Designing a nanobody against a bacterial GreA/GreB domain protein

The target is a bacterial transcription elongation factor GreA/GreB C-terminal domain-containing protein, possibly just one domain of it.

Target sequence: MQTVAAVVPARARAQAKDRVELGCRVVVREARSRRAHTLTLVSPGEADPERDHISTESPLGQALLGRRLGESITIRAPIGELQYHIIEIT

Starting nanobody, numbered sequentially along the chain: QVQLQESGGGLVQAGGSLRLSCAASGSISSFDPMGWYRQAPGKEREFVAAISSGGSTNYADSVKGRFTISRDNAKNTVYLQMNSLKPEDTAVYYCAVFSLGEEEYNYWGQGTQVTVSS

This is the structural model for those sequences.
């Protein structure tokens, strides 16, 4: 009989977490120092500097959104340019 | 709110040294670079040095080899060791935090006077 349980898919999840989007945990490596930093992208108003929860509207958040694993970003700040490599997205 | 407290300024003879400190109170992101600018009377504020949270540094050409910036992330404190001071280094030195994780926030201290006499 035709009892099709509509499987409501869980929210589509990239099998290979390959793009940065709201809610992602991202690991970046600073190019010059080679030190890694972990952050989480959150909505504006949910930023929490002590937990490295970074607003999607911040300079860093804007530079990361939509980027793929392995890409580099450059942030221009009044004190100079900072370059990061994206090494993990989950 | 982040507040910045500078210390260590003063009067020193040419060739001397000073060490500036700047402590940030409040929450800053582990990504936020810290740095120093200076402004001499009648001149525009100019960049001196900056340090990323990972320890990468940048210096104005006029201070390279004489000034060293460092930071203690546990204390949210940045330091500027100023050696071989010249009269041209006389200025008000401002500590700054440049937020990368917040939408529009650059934070500045009130400044500390450094005077280098000949």
């Amino acid at each position: 009989m035709q009892t099709v349980a509509a499987v409501v898919p869980a929210r589509a999840r990239a099998q290979a977490k390959d793009r940065v989007e709201l809610g992602c945990r991202v690991v970046v490596r600073e190019a010059r120092s080679r030190r890694a930093h972990t952050l989480t992208l959150v909505s504006p108003g949910e930023a929490d500097p002590e937990r490295d929860h970074i607003s999607t509207e911040s300079p860093l958040g804007q530079a990361l959104l939509g980027r793929r694993l392995g890409e580099s970003i450059t942030i221009r700040a009044p004190i100079g340019e900072l370059q990061y490599h994206i090494i993990e997205i989950t | 709110q982040v507040q910045l407290q500078e210390s260590g300024g003063g009067l020193v003879q040419a060739g001397g040294s000073l060490r500036l400190s700047c402590a940030a109170s409040g929450s800053i992101s582990s990504f936020d670079p810290m740095g120093w600018y200076r402004q001499a009377p009648g001149k525009e504020r100019e960049f001196v040095a900056a340090i990323s949270s990972g320890g990468s540094t940048n210096y104005a050409d006029s201070v390279k080899g004489r000034f060293t910036i460092s930071r203690d992330n546990a204390k949210n404190t940045v330091y500027l060791q100023m050696n071989s001071l010249k009269p041209e280094d006389t200025a008000v030195y401002y500590c700054a935090v440049f937020s990368l994780g917040e939408e529009e926030y650059n934070y500045w201290g009130q400044g500390t006077q450094v005077t280098v006499s000949s």

All structures and outcomes here are computed predictions, and none has been checked by experiment.

The first round combines S29->T in CDR1 with G54->R in CDR2. In the starting design, S29 rests against target P49 and hydrogen bonds to target D52, while the backbone of G54 bonds to target E30. The pair is predicted to destabilize the complex severely, and the starting design remains the parent. The model cannot place the variant reliably, so there are no new contacts to interpret, and either mutation could be responsible.

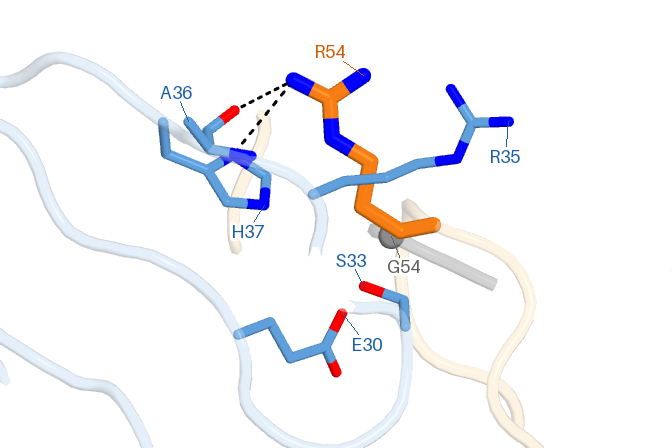
G54->R near target E30, S33, R35 and H37, with the old side chain in gray, the new one in orange and target residues in blue. In every panel, a dashed line is a polar contact in that particular model; the description keeps to bonds found in a majority of the models.

Next is E103->K in CDR3. The glutamate hydrogen bonds to target S55 and lies against target E57, which shares its negative charge. The mutation is predicted to stabilize the complex, and this variant becomes the parent. The lysine only grazes target E57 and S58, so the benefit probably comes from relieving charge repulsion more than from any new bond.

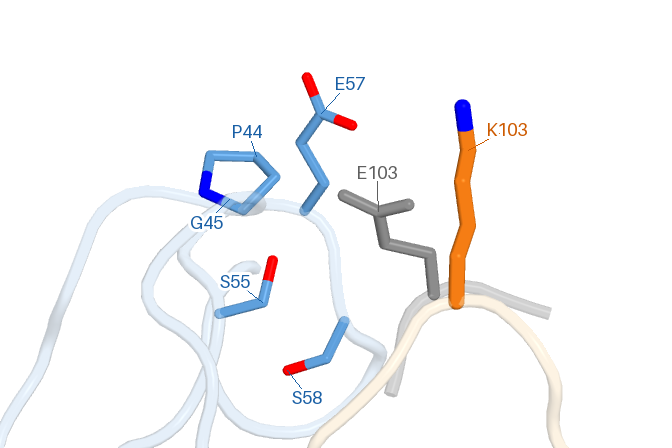
E103->K beside target S55, E57 and S58.

S30->T alters a CDR1 serine that hydrogen bonds to target D52 through both backbone and side chain. Predicted stability is about the same, and the parent is kept. Threonine retains a hydroxyl, preserves this bonding and adds some packing against the aspartate, while binder G54 loses its bond to target E30. There appears to be room for the extra methyl group, but no net reward.

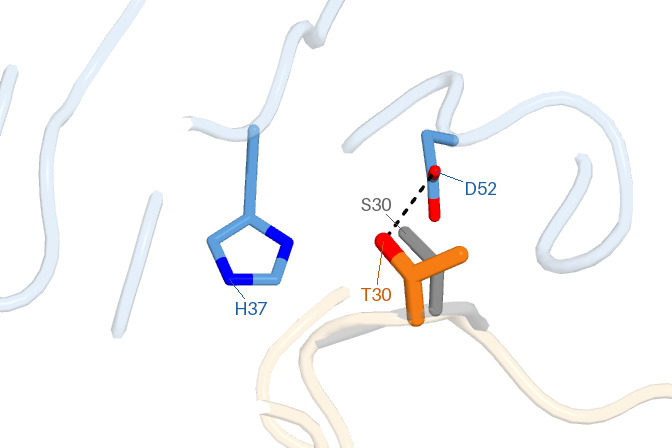
S30->T with target H37 and D52.

In CDR2, T57->Q replaces a residue whose backbone hydrogen bonds to target R32. The model sees no real change in stability, so threonine stays. Glutamine makes only faint contact with that arginine, which suggests that the backbone bond contributes little.

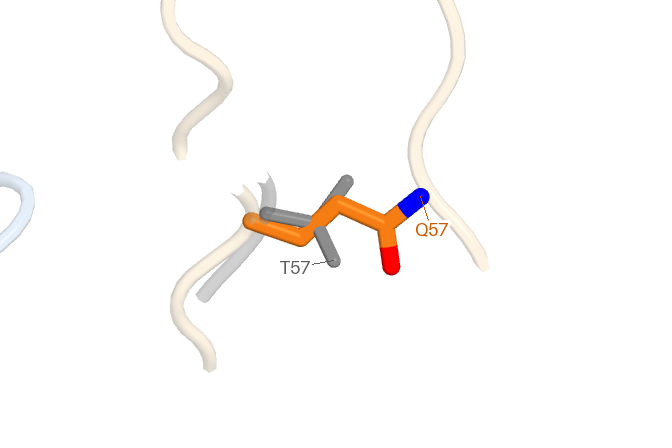
T57->Q, with no target residue near enough to draw.

F31->H in CDR1 is then paired with S52->D in CDR2. F31 sits in a largely hydrophobic patch formed by target V28, H37, T38, L39, D52, L60 and Y84, and S52 hydrogen bonds to target E30. Together they are predicted to destabilize the complex, and both are dropped. Histidine bonds to target H37 and D52 but gives up the greasy contacts, and the new aspartate puts a negative charge next to target E30. Binder S30 also loses its bonds to target D52, and contacts gained elsewhere do not compensate. Lost burial and charge repulsion are both plausible causes.

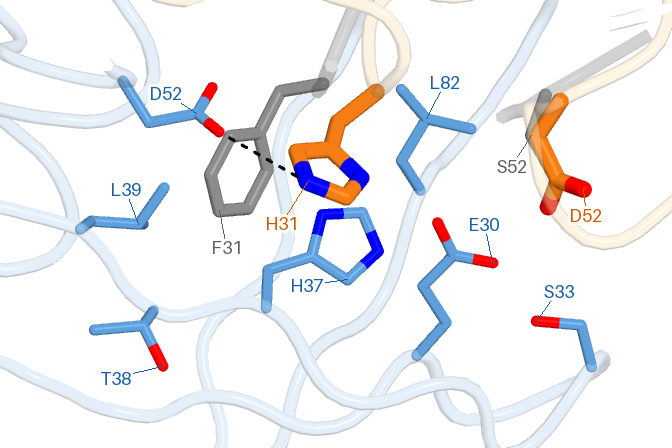
F31->H and S52->D among target E30, H37, L39 and D52.

The following round makes F31->I and T57->S, changing the phenylalanine in that same patch and the threonine whose backbone bonds to target R32. This combination is predicted to stabilize the complex and is carried forward. Isoleucine nestles against target H37, L39, L60 and Y84, and serine keeps the backbone bond. Binder S53 gains a hydrogen bond to target H37, and binder L100 now leans on target L60. A smaller hydrophobic side chain at binder position 31 may let the loops settle closer, although neither mutation is tested alone.

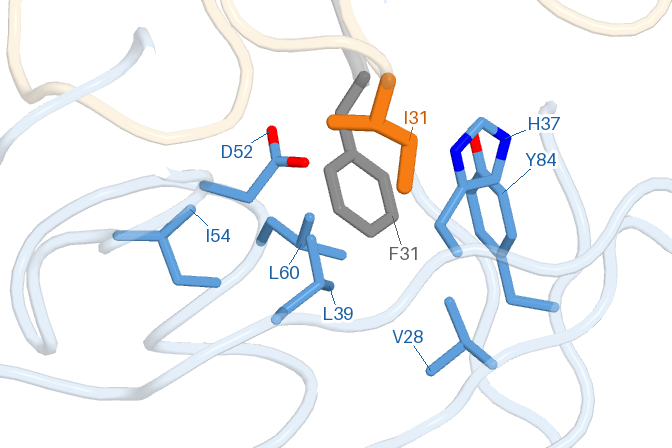
F31->I among target V28, H37, L39, L60 and Y84.

S30->L comes together with L100->I in CDR3. In the parent, S30 hydrogen bonds to target H37 and D52, while L100 bonds through its backbone to target S58 and L60 and also packs against the latter. The prediction is a less stable complex, so the parent stands. Leucine at position 30 has no hydroxyl, loses the serine's bonds and merely brushes target H37, whereas I100 keeps the old contacts. The lost bonds are the visible damage, but this round cannot divide the cost between the mutations.

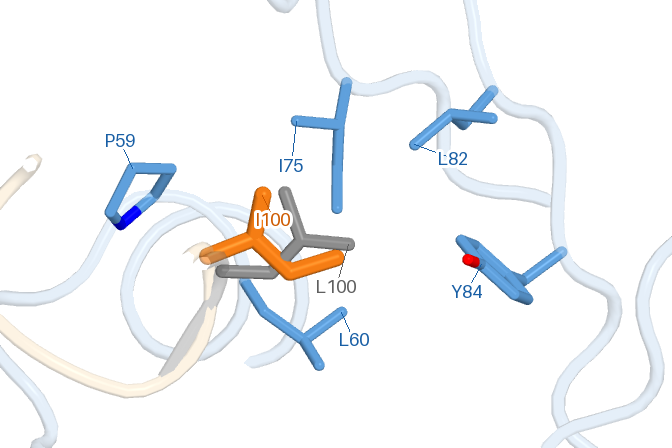
L100->I near target P59, L60, I75, L82 and Y84.

Another round joins N58->D in CDR2 with L100->H. N58 lies against target I79 and hydrogen bonds to its backbone, and L100 holds target S58 and L60 as before. A large destabilization is predicted, and neither mutation is kept. Aspartate, which lacks asparagine's donor amide, loses the bond and most of the contact. Histidine keeps the backbone bonds and reaches target I75, but brings a polar ring into hydrophobic surroundings. Either change could be costly.

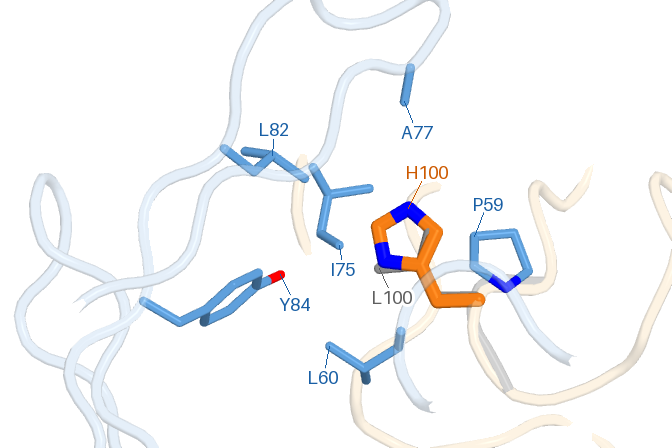
L100->H near target L60, I75, A77 and L82.

L100->I is now tried alone, on the leucine that touches target L60 and bonds to target S58 and L60 through its backbone. By itself it is predicted to destabilize the complex, and leucine is retained. The contacts are unchanged and do not explain the result, though branching closer to the backbone may fit less well. The earlier loss with S30->L therefore cannot be assigned to the serine replacement alone.

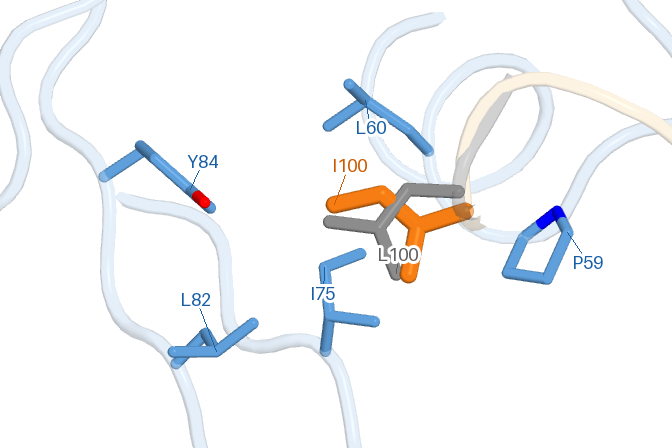
L100->I on its own, near target L60, I75, L82 and Y84.

G54->P and L100->F are made together. In this parent G54 only skims target E30, S33 and R35, while L100 has its usual contacts with target S58 and L60. The variant is predicted to destabilize the complex strongly and is discarded. Proline stays at the margin, near target S33 and R35, and binder S53 loses its bond to target H37. Phenylalanine keeps the backbone bonds but trades packing against target L60 for I75, A77 and L82. The proline may distort CDR2, the ring may be too bulky, or both.

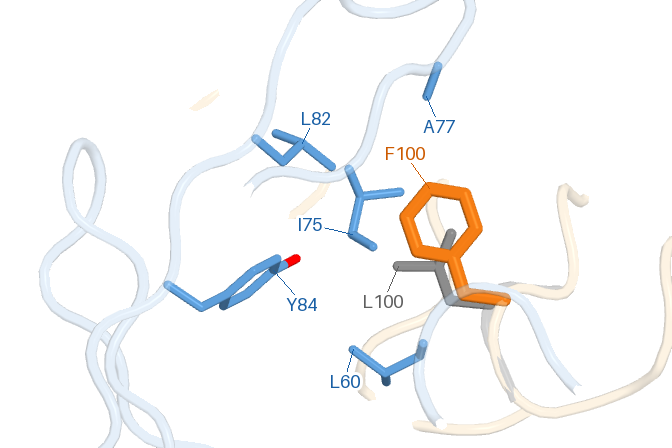
L100->F among target L60, I75, A77, L82 and Y84.

The next pair is P33->R in CDR1 and F98->P in CDR3. P33 rests against target I79, and F98 against the adjacent target P78. Predicted stability falls sharply, leaving the parent in place. No trustworthy binding arrangement emerges. A long, charged side chain could disturb the nonpolar contact with this target loop, and a proline could reshape CDR3, but these are guesses from chemistry.

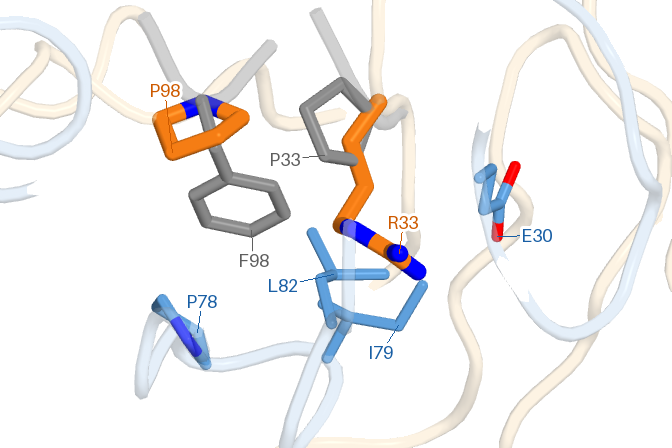
P33->R and F98->P, overlaid on the parent's pose, near target E30, P78, I79 and L82.

S29->F replaces the CDR1 serine that touches target P49 and hydrogen bonds to target D52. The model predicts that this stabilizes the complex, making it the new parent. The ring spreads over target D48, P49 and I54, and the added burial probably outweighs the lost hydrogen bond. Nearby, binder E102 shifts from target P49 to A47, and binder I31 loses contact with target L39.

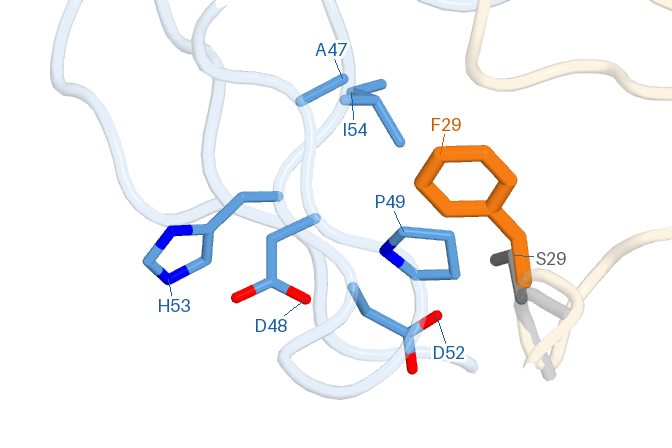
S29->F beside target D48, P49, D52 and I54.

E102->N removes the charge from a CDR3 residue that lies against target A47. The effect on predicted stability is negligible, and glutamate stays. Asparagine makes only glancing contact with target A47, S55, S58 and P59. Unlike the former binder E103, this glutamate has no close like-charge contact to relieve, which may explain the difference.

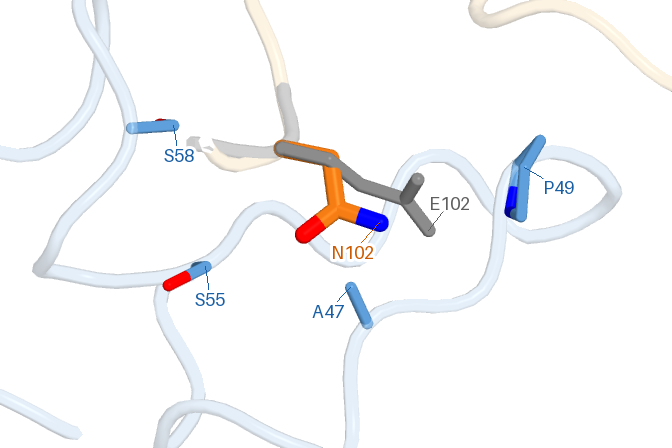
E102->N near target A47, P49, S55 and S58.

S53->Q lengthens the CDR2 residue that hydrogen bonds to target H37. This is predicted to destabilize the complex, so serine is kept. Glutamine lies against the histidine without bonding to it, and binder L100 loses its packing against target L60, although binder S56 gains a bond to the backbone of target S33. The longer side chain likely overshoots a site that suits a short hydroxyl.

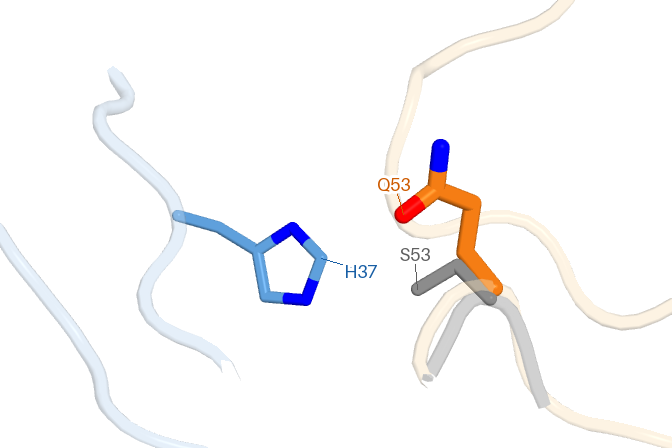
S53->Q next to target H37.

S27->H changes a CDR1 serine that touches target P49 and hydrogen bonds to target E50. The complex is predicted to be about as stable as before, and the parent is unchanged. Histidine exchanges those contacts for packing against target E50, and binder S56 again bonds to target S33. The trade appears roughly even.

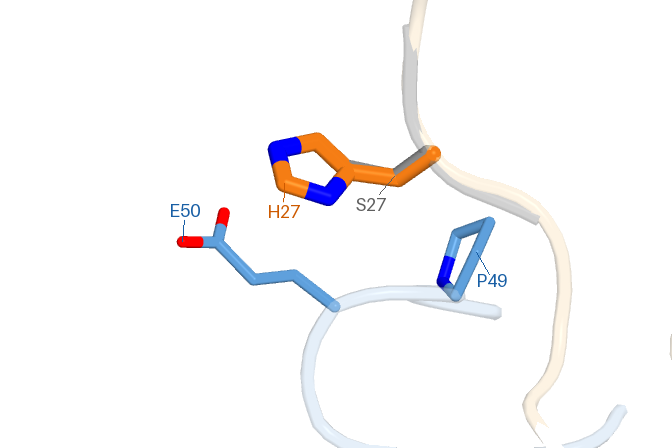
S27->H with target P49 and E50.

G101->H adds a side chain to the CDR3 glycine whose backbone hydrogen bonds to the backbone of target S55. A much less stable complex is predicted, and the mutation is not adopted. Histidine presses against target I54, but the backbone bond disappears, as does the bond from binder S30 to target H37. Glycine probably allows CDR3 to approach the target's strand more closely than a bulky residue can.

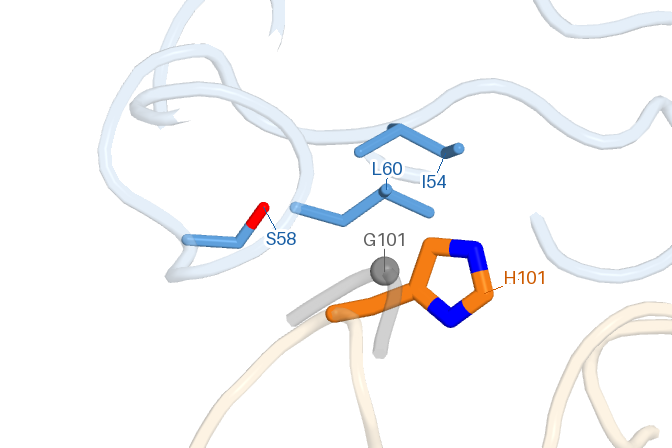
G101->H near target I54, S58 and L60.

E104->D shortens a CDR3 residue with no persistent target contact. The predicted effect is neutral, and the parent carries on. Aspartate keeps the charge and likewise stays clear of the target, so little change is expected.

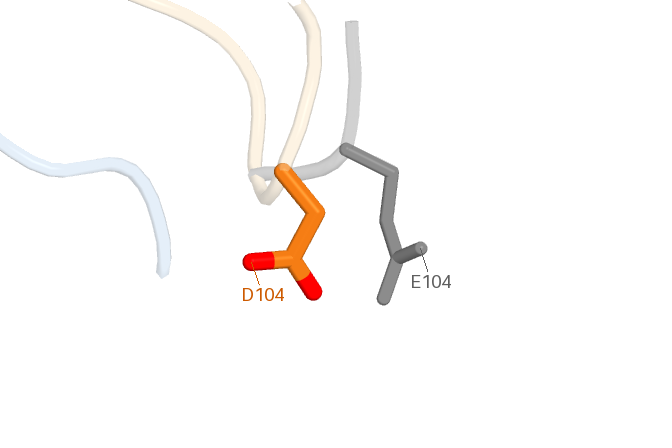
E104->D, with no target residue within drawing range.

S27->H returns alongside Y105->T in CDR3. S27 contacts target P49 and E50, whereas Y105 has no lasting contact with the target. Stability is predicted to stay level, and neither mutation is carried forward. This time histidine both touches and hydrogen bonds to target E50, while threonine remains off the interface. Both positions seem to tolerate these substitutions.

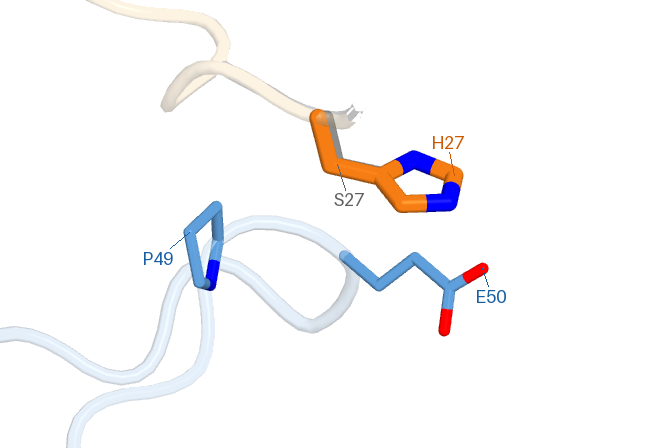
S27->H, made together with Y105->T, beside target P49 and E50.

F98->Y adds a hydroxyl to the CDR3 ring that rests against target P78. The model finds no appreciable difference in stability, so phenylalanine remains. Tyrosine touches both target P78 and I79 but forms no hydrogen bond with the target, suggesting that the shared ring does the work.

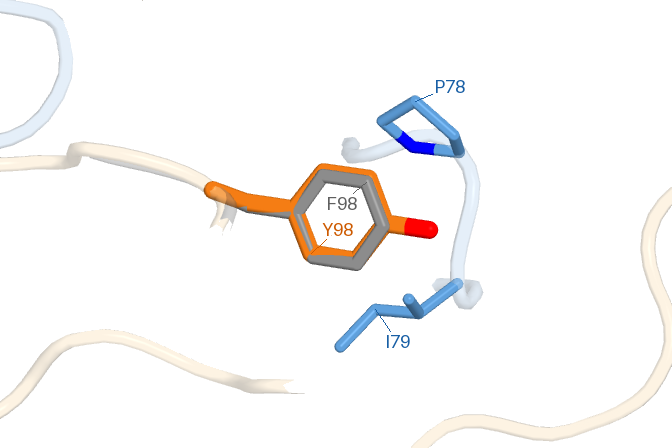
F98->Y against target P78 and I79.

The best design overall carries S29->F, F31->I, T57->S and E103->K. It is predicted to form a far more stable complex than the starting nanobody, with a confidently modelled interface.

Final nanobody: QVQLQESGGGLVQAGGSLRLSCAASGSIFSIDPMGWYRQAPGKEREFVAAISSGGSSNYADSVKGRFTISRDNAKNTVYLQMNSLKPEDTAVYYCAVFSLGEKEYNYWGQGTQVTVSS

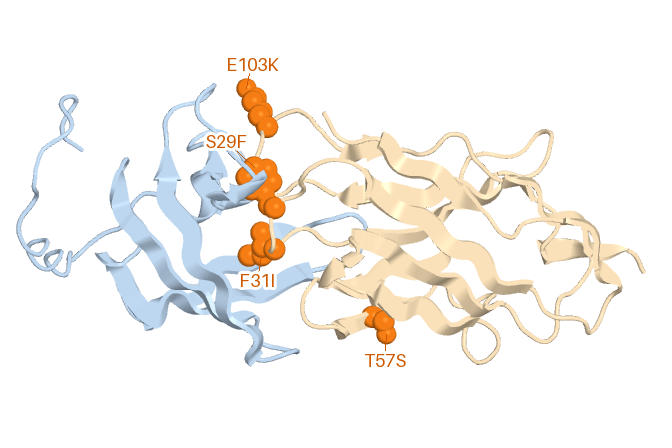
The whole final complex, with the target in pale blue, the binder in pale orange and side chains that differ from the start as orange spheres.

For this target, the predictions favor hydrophobic side chains of well-matched shape. An aromatic ring at binder position 29 covers target P49 and I54. Isoleucine at 31 fits against target H37, L60 and Y84, though its gain is seen only together with T57->S. Leucine at 100 meets target L60 and is preferred even to isoleucine. Binder P33, A50 and an aromatic residue at 98 cover the target's P78 and I79 loop.

Around these, the favored design keeps small polar side chains and backbone hydrogen bonds. Serine or threonine at binder position 30 bonds to target D52, serine at 53 to target H37, and serines at 52 and 56 to target E30. Binder N58 bonds to the backbone of target I79, while the backbones of binder L100 and G101 hold target S55, S58 and L60. Binder positions 27, 57, 102, 104 and 105 tolerate the substitutions tried.

The predictions argue most clearly against glutamate at binder position 103, where lysine suits the nearby target E57 better, and against added bulk at 53 or 101. Aspartate at 52 or 58, histidine at 31, leucine at 30, rings at 100 and replacements of binder P33 or G54 also call for caution, as do threonine at 29 and proline at 98, although each is tested only alongside another mutation.